# Substitutions in a minibinder against a Dermacoccus toxin

The target is a toxin from Dermacoccus.

Target sequence: MDDAVTLHPSAFKHGLSAEDVTQAWMTGFARQARLEDDQPERYLRIGVDTKGRPVEVVALVFDQKRTLIIHAMPVRKATLDLLEGRKR

Starting binder sequence: MEPGWRENEEFLEKLSTKVLISILKGSQEYFLEYKRKGTDEKIVDVLEQVILVIIIVLLKNYGVPVEEAEKFVELVKKLPVDEVIKEIKQ

Folding the sequences together gives this model.
């Protein structure tokens, strides 16, 4: 069985579909930040939805096998500041 | 490589070439718009990385060496996606 990615109801507050949210999480691995060090780990990613639009996604990761997406919306400028690096 | 790289590539590999091209077209449009504005370099970086992974999967689908990925990513910055696909298929 593959590692599970599930969506908490809060992930839908901003009108993205489950497909949009899941794709943004999967395509955002290269630009992520760990927001919480303790269990569960909390990650921010920025990826693209099914239309190629930049989307911010926050997820909890349990036991490095279960991912629960808790937030997704079109990317905000302030969220980009959490992704350190690549400014140079 | 960070955790999730293989899962990301495996996810994209499950999508049809037609769907991948559609996502690539949307990502190109956002990339060019944000690049023209010049104010959101981190979004431009994210979009370039997404374009790179999609290009890698497309090259694999067409039997083209993935070592050429950087070349085609640069072409996506300059040409309509349909023209880039024609170049990949040569």
């Amino acid at each position: 069985m593959d590692d599970a990615v599930t969506l908490h109801p809060s992930a839908f507050k901003h009108g993205l579909s489950a497909e949009d949210v899941t794709q943004a999480w999967m395509t955002g691995f290269a630009r992520q930040a760990r927001l919480e060090d303790d269990q569960p780990e909390r990650y921010l990613r920025i990826g693209v939805d099914t239309k190629g639009r930049p989307v911010e996604v926050v997820a909890l990761v349990f036991d490095q096998k279960r991912t629960l997406i808790i937030h997704a919306m079109p990317v905000r400028k302030a969220t980009l500041d959490l992704l350190e690096g690549r400014k140079r | 490589m960070e955790p999730g790289w293989r899962e990301n590539e495996e996810f994209l590999e499950k999508l049809s070439t037609k769907v991948l091209i559609s996502i690539l077209k949307g990502s190109q449009e956002y990339f060019l718009e944000y690049k023209r504005k010049g104010t959101d370099e981190k979004i431009v970086d994210v979009l370039e990385q997404v374009i790179l992974v999609i290009i890698i999967v497309l090259l694999k689908n067409y039997g083209v060496p993935v070592e050429e990925a950087e070349k085609f990513v640069e072409l996506v910055k300059k040409l309509p996606v349909d023209e880039v696909i024609k170049e990949i298929k040569q």

All structures here are computer models, and the binding outcomes are predicted from them rather than measured.

## Helix 3 near the target's R31

The first candidate carries V46I in the binder's helix 3, where valine rests against the target's R31 and I46. Might it be expected to bind more poorly than the starting design?

No, it should bind better. Isoleucine keeps the same partners, and its extra carbon probably fills the space between them more fully. This candidate becomes the baseline.

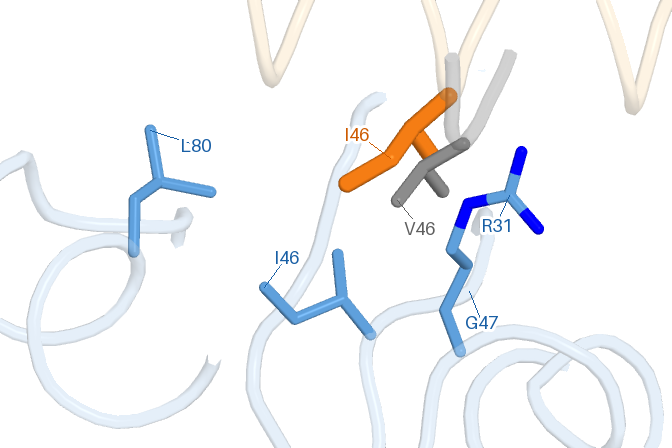
V46I beside the target's R31, I46, G47 and L80, with the old side chain gray, the new one orange and target residues blue. These views use one predicted model apiece and draw its polar contacts as dashes; the text counts only contacts that most of the models share.

K42I replaces a helix 3 lysine that leans on the target's L80. Should we expect a boost in binding?

Yes, a boost is predicted. Isoleucine meets the target's R31, L80, L83 and E84. A branched hydrocarbon plausibly suits the leucines and the nonpolar stems of the charged residues. The baseline now carries V46I+K42I.

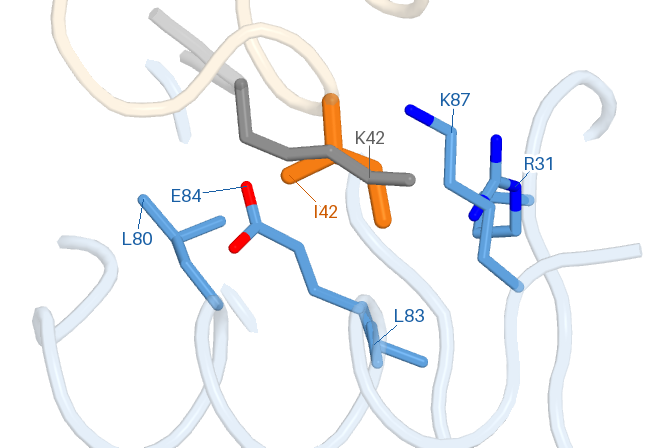
K42I among the target's R31, L80, L83, E84 and K87.

## Helix 1 and the binder's loops

G4M adds a side chain to a loop glycine that only grazes the target's F29. Can this candidate out-bind the baseline?

No, the prediction is a tie. Methionine reaches the target's F29, Q32 and R45, but ordering a flexible side chain may cost as much as those contacts return. Glycine stays.

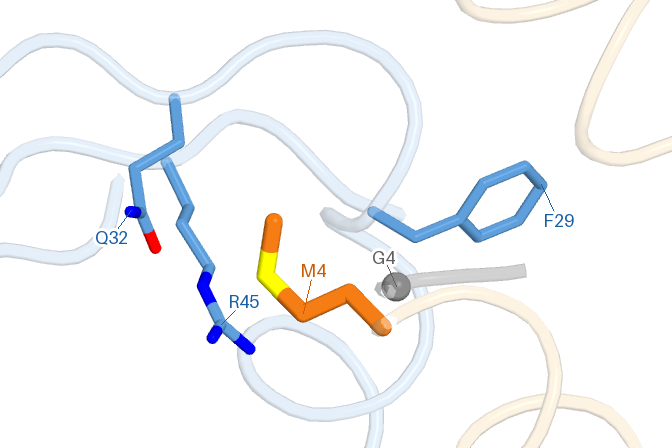
G4M near the target's F29, Q32 and R45.

N8L changes a helix 1 asparagine that touches the target's T27 and F29 and hydrogen-bonds to the backbone of that threonine. Does it disrupt association?

Yes, modelled association weakens, and asparagine stays. Leucine touches only the target's T27. It cannot make the hydrogen bond, which suggests that this site favors a polar group.

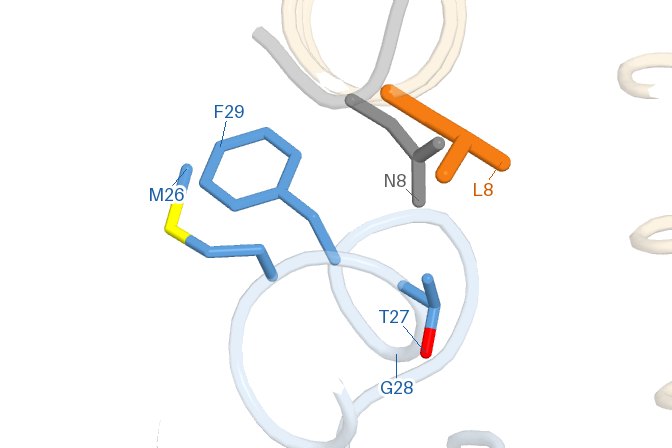
N8L beside the target's M26, T27, G28 and F29.

D40F replaces a loop aspartate that contacts the target's L80 and forms a salt bridge with K77, while lying near the like-charged D81. Is predicted binding gained or reduced?

Neither; it is about the same, so aspartate remains. The ring lies against all of these residues. Giving up an attraction and a repulsion together may roughly balance out.

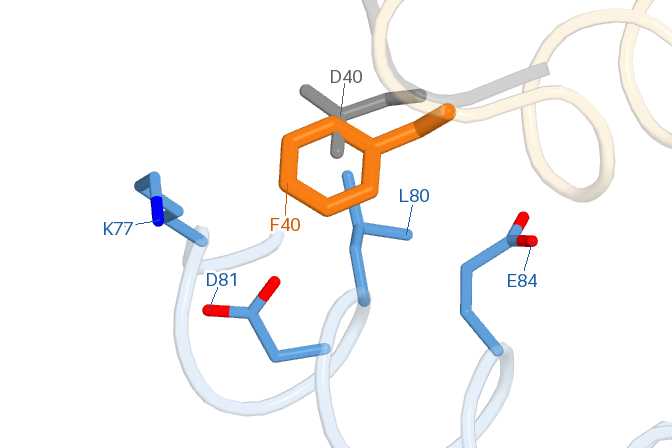
D40F with the target's K77, L80, D81 and E84.

L15W enlarges a loop leucine that brushes the target's Q23. Might this candidate be expected to bind more poorly?

Yes, poorer binding is expected, and leucine is kept. Tryptophan gains a hydrogen bond to that glutamine, so the contacts do not explain the decline.

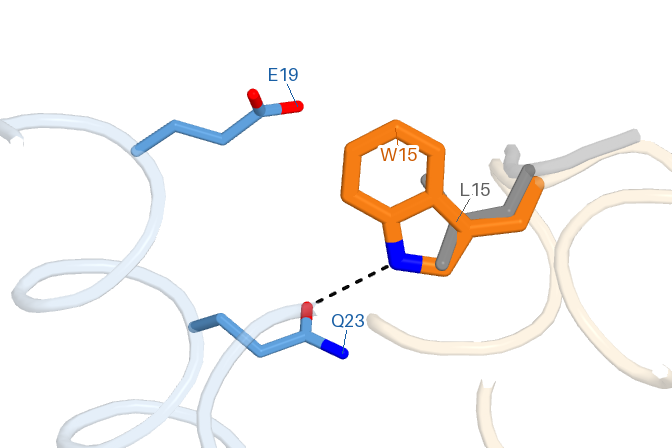
L15W near the target's E19 and Q23.

## Helices 2 and 3 facing the target's P54 and G52

L47R puts a charge in helix 3, where leucine sits against the target's P54. Should we expect stronger binding?

No, a steep decline is predicted, and the candidate is dropped. The model cannot place it reliably on the target. A long, charged side chain probably fits badly on this nonpolar patch.

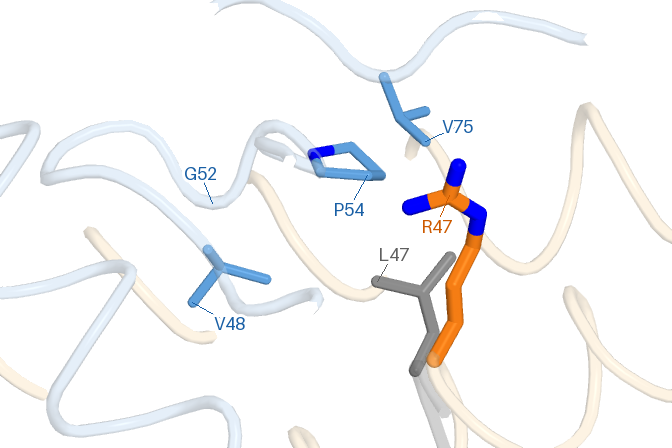
L47R laid onto the earlier design's pose, with the target's V48, G52, P54 and V75.

G26D changes a helix 2 glycine in light contact with the target's K51 and G52. Can it out-bind the baseline?

No, it is predicted to fall far short, so glycine stays. Again the model finds no trustworthy arrangement of the complex. Despite the nearby lysine, there may be no room for aspartate where the chains pass closely.

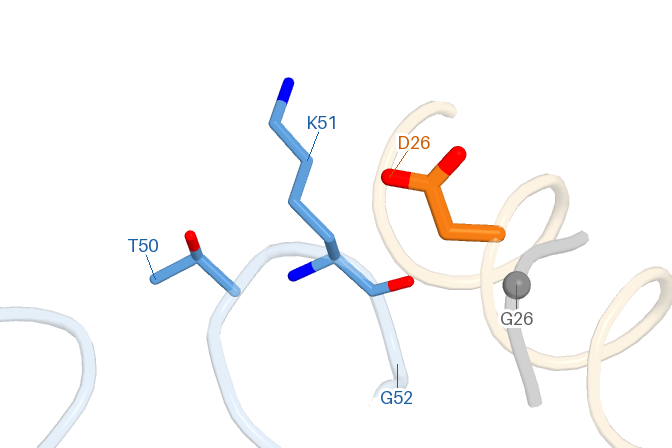
G26D beside the target's T50, K51 and G52.

I43S shrinks a helix 3 isoleucine that nestles against the target's P54 and L80. Does it disrupt association?

Yes, severely in the prediction, and isoleucine is retained. Serine loses the proline and only skims the target's V75 and L80, probably leaving a gap in the hydrophobic center of the interface.

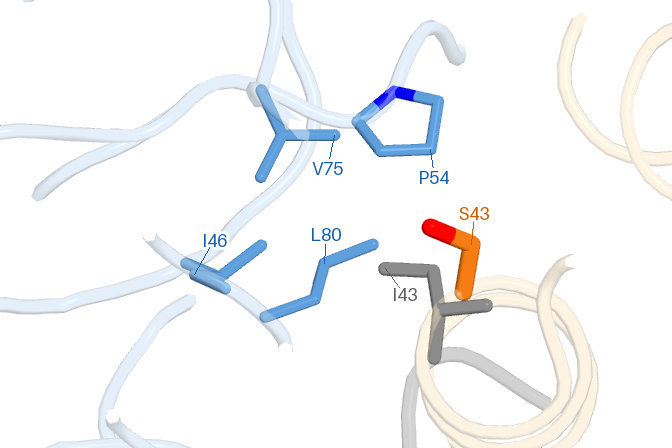
I43S among the target's I46, P54, V75 and L80.

L47S puts a small polar residue in place of the leucine on the target's P54. Is modelled binding gained or reduced?

Reduced, though less than with arginine, and leucine stays. Serine hardly reaches the proline. Together, these candidates suggest that the site needs nonpolar bulk and tolerates a gap better than a large charged group.

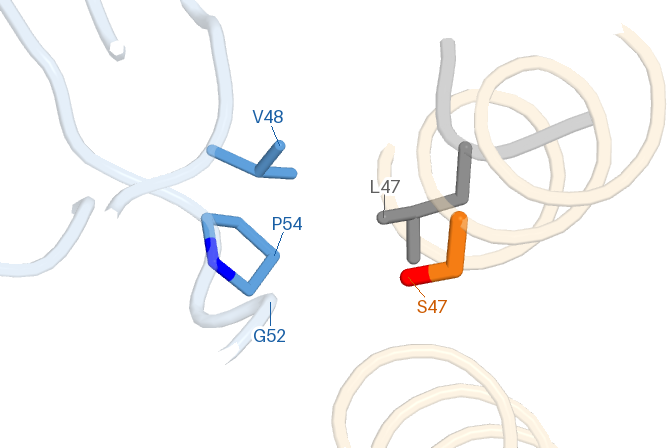
L47S with the target's V48, G52 and P54.

S27T adds a methyl group to a helix 2 serine lying just within reach of the target's V48, K51 and G52. Might it be expected to bind more poorly?

No, it should bind better. Threonine has the same faint contacts, so they offer no clear explanation, though the methyl may make the fit snugger. The baseline becomes V46I+K42I+S27T.

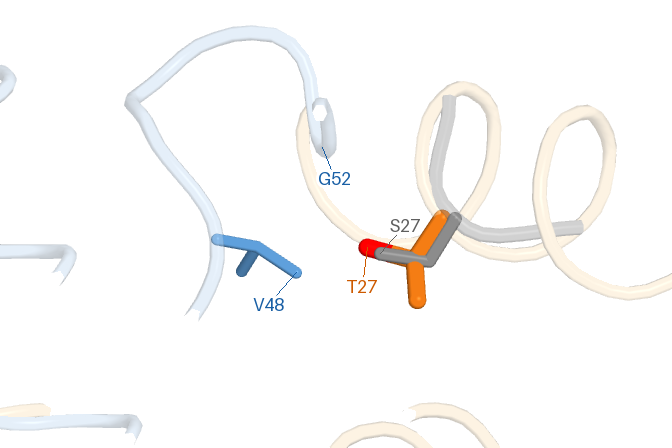
S27T near the target's V48 and G52.

## Across the interface, from the target's T27 to L80

N8E changes the helix 1 asparagine, which in this baseline touches the target's M26 and F29 and hydrogen-bonds to the M26 backbone. Should we expect a boost?

No, little change is predicted, and asparagine remains. Glutamate keeps the methionine contact and forms a salt bridge with the target's R45. That may make up for the lost hydrogen bond, as leucine could not.

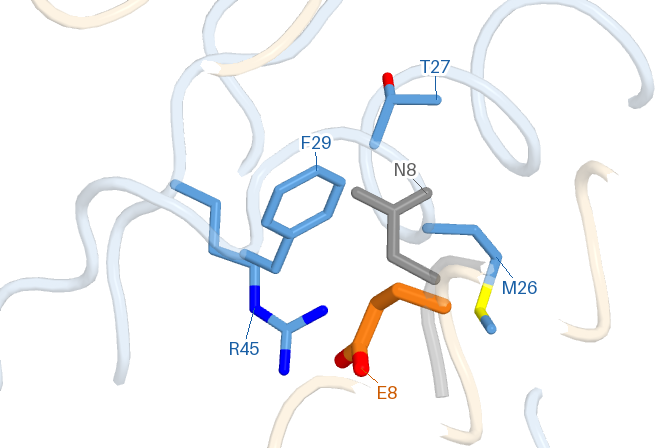
N8E with the target's M26, T27, F29 and R45.

V50R replaces a helix 3 valine that rests on the target's V48. Can this candidate out-bind the baseline?

No, its predicted binding is far weaker, so valine is kept. Arginine still touches V48 and reaches the target's T27, hydrogen-bonding to its backbone. Crowding a charge into a nonpolar site probably costs much more than that bond supplies.

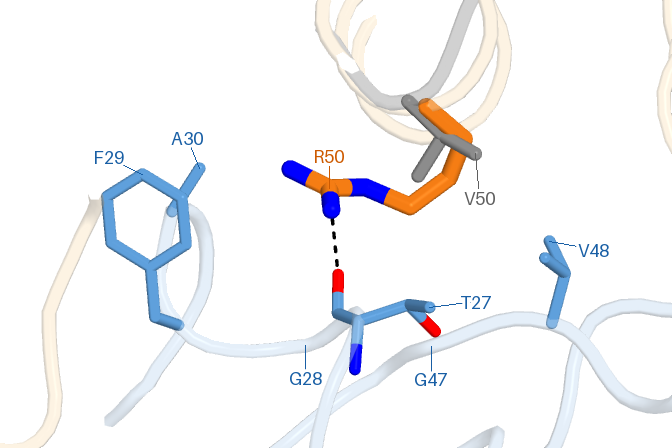
V50R among the target's T27, G28, F29, A30, G47 and V48.

I42M swaps the isoleucine that contacts the target's R31, L80 and L83 for an unbranched hydrophobic residue. Does it disrupt association?

Yes, computed association is weaker, and isoleucine stays. Methionine keeps R31 and L83 but trades the target's L80 for E84. Shape appears to matter here as well as hydrophobicity.

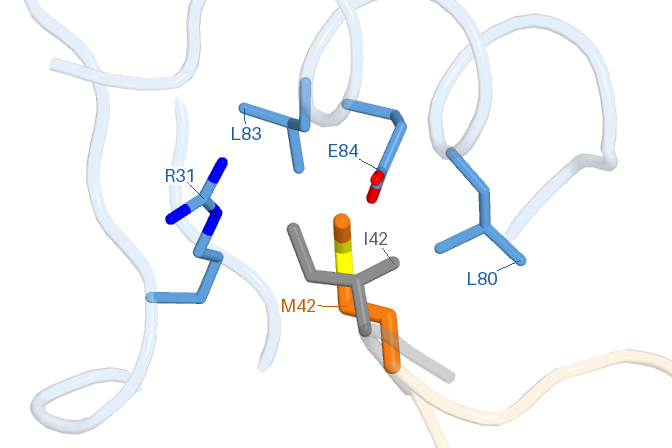
I42M beside the target's R31, L80, L83 and E84.

T39W enlarges a loop threonine at the fringe of the target's K77. Is predicted binding gained or reduced?

Reduced, so threonine remains. Tryptophan reaches the target's L80, but the binder's D40 loses its salt bridge to K77 and the binder's I42 leaves R31. The large ring may displace its neighbors.

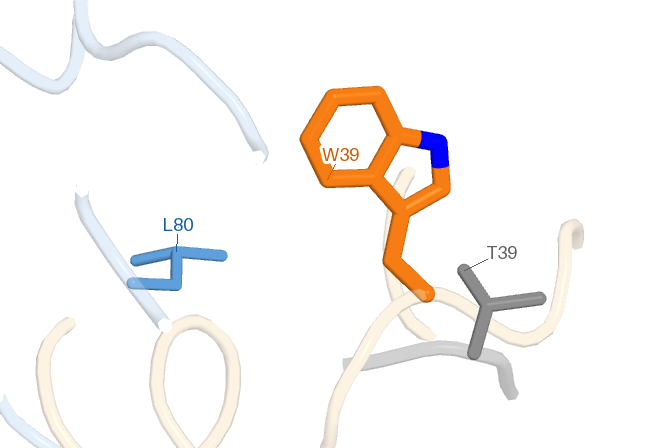
T39W with the target's L80.

Q49R changes a helix 3 glutamine lying against the target's F29 and A30. Might this candidate be expected to bind more poorly?

No, binding should be similar, and glutamine stays. Arginine keeps F29, loses A30 and approaches the target's like-charged R31. New contacts from helix 1, including a salt bridge between the binder's E7 and the target's R45, may compensate.

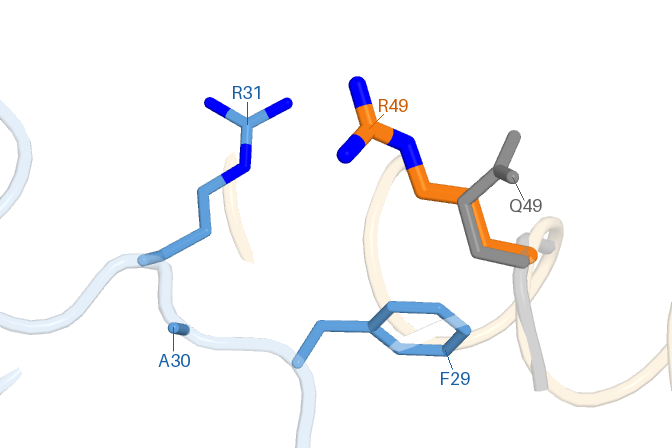
Q49R near the target's F29, A30 and R31.

L12F puts a ring on helix 1, where leucine makes glancing contact with the target's T27. Should we expect stronger binding?

No, a decline is predicted, and leucine is retained. Phenylalanine meets the threonine more fully, while the binder's Q49 loses the target's F29. The added bulk may disturb the surrounding fit.

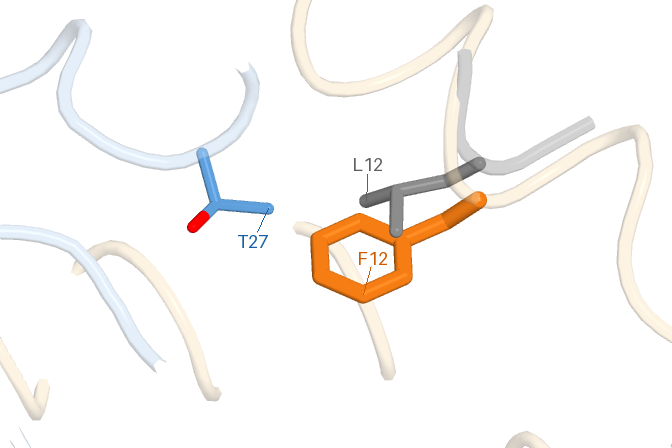
L12F beside the target's T27.

I42R places a positive charge where isoleucine meets the target's R31, L80 and L83. Can it out-bind the baseline?

No, it falls short in the prediction, so isoleucine stays. The binder shifts, and arginine touches the target's L80 and forms salt bridges with D81 and E84. However, it sits near the target's positive K77, which loses its bridge to the binder's D40. As with lysine and methionine, a long, flexible chain seems to fit less well than isoleucine.

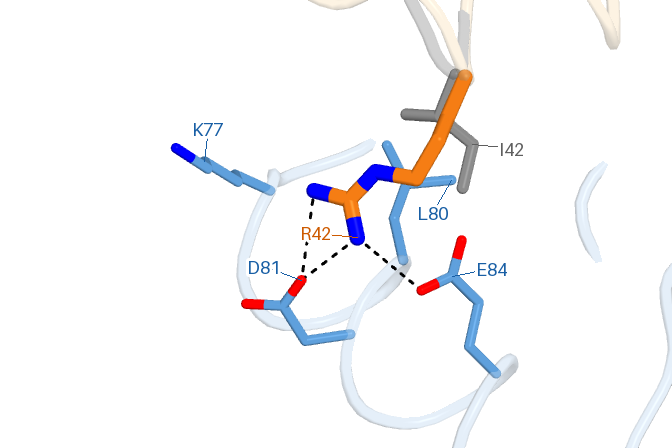
I42R with the target's K77, L80, D81 and E84, showing the old binder laid onto the new pose.

Y30W alters a helix 2 tyrosine that covers the target's G52, R53 and P54. Does it disrupt association?

No, predicted association is essentially unaffected, and tyrosine remains. Tryptophan loses G52 but keeps R53 and P54, suggesting that either aromatic ring can cover this surface.

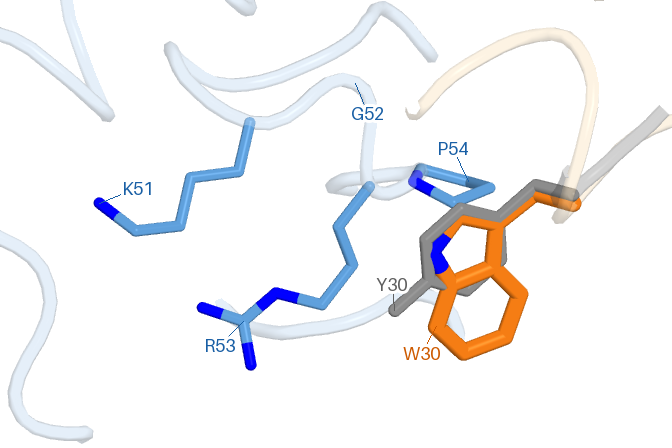
Y30W against the target's K51, G52, R53 and P54.

## The whole interface

The best design carries S27T+K42I+V46I. It is predicted to bind far better than the starting design, and its interface is modelled with confidence.

Final binder sequence: MEPGWRENEEFLEKLSTKVLISILKGTQEYFLEYKRKGTDEIIVDILEQVILVIIIVLLKNYGVPVEEAEKFVELVKKLPVDEVIKEIKQ

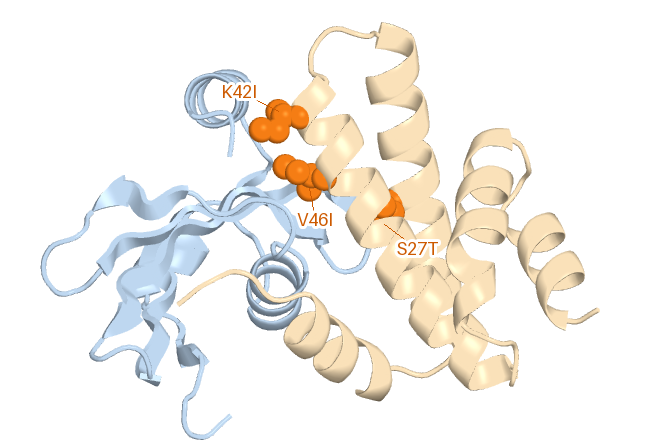
The final complex, with the target pale blue, the binder pale orange and side chains that differ from the start as orange spheres.

The predictions favor medium-sized, branched hydrophobic side chains along the binder's helix 3. Its I42 meets the target's R31, L80 and L83, its I43 meets P54 and L80, and its I46 meets the target's R31 and I46. The binder's L47 and V50 cover the target's P54 and V48, respectively.

On helix 2, the models prefer glycine to aspartate at position 26 and threonine to serine at 27, and accept either tyrosine or tryptophan at 30. Binder position 8 does best with a polar side chain that can bond to the target, while positions 4, 40 and 49 tolerate the changes tried.

The predictions argue against serine at binder positions 43 and 47, arginine at 42, 47 and 50, and large rings at the peripheral positions 12, 15 and 39. They favor a close nonpolar fit at the center, even over new hydrogen bonds or salt bridges there.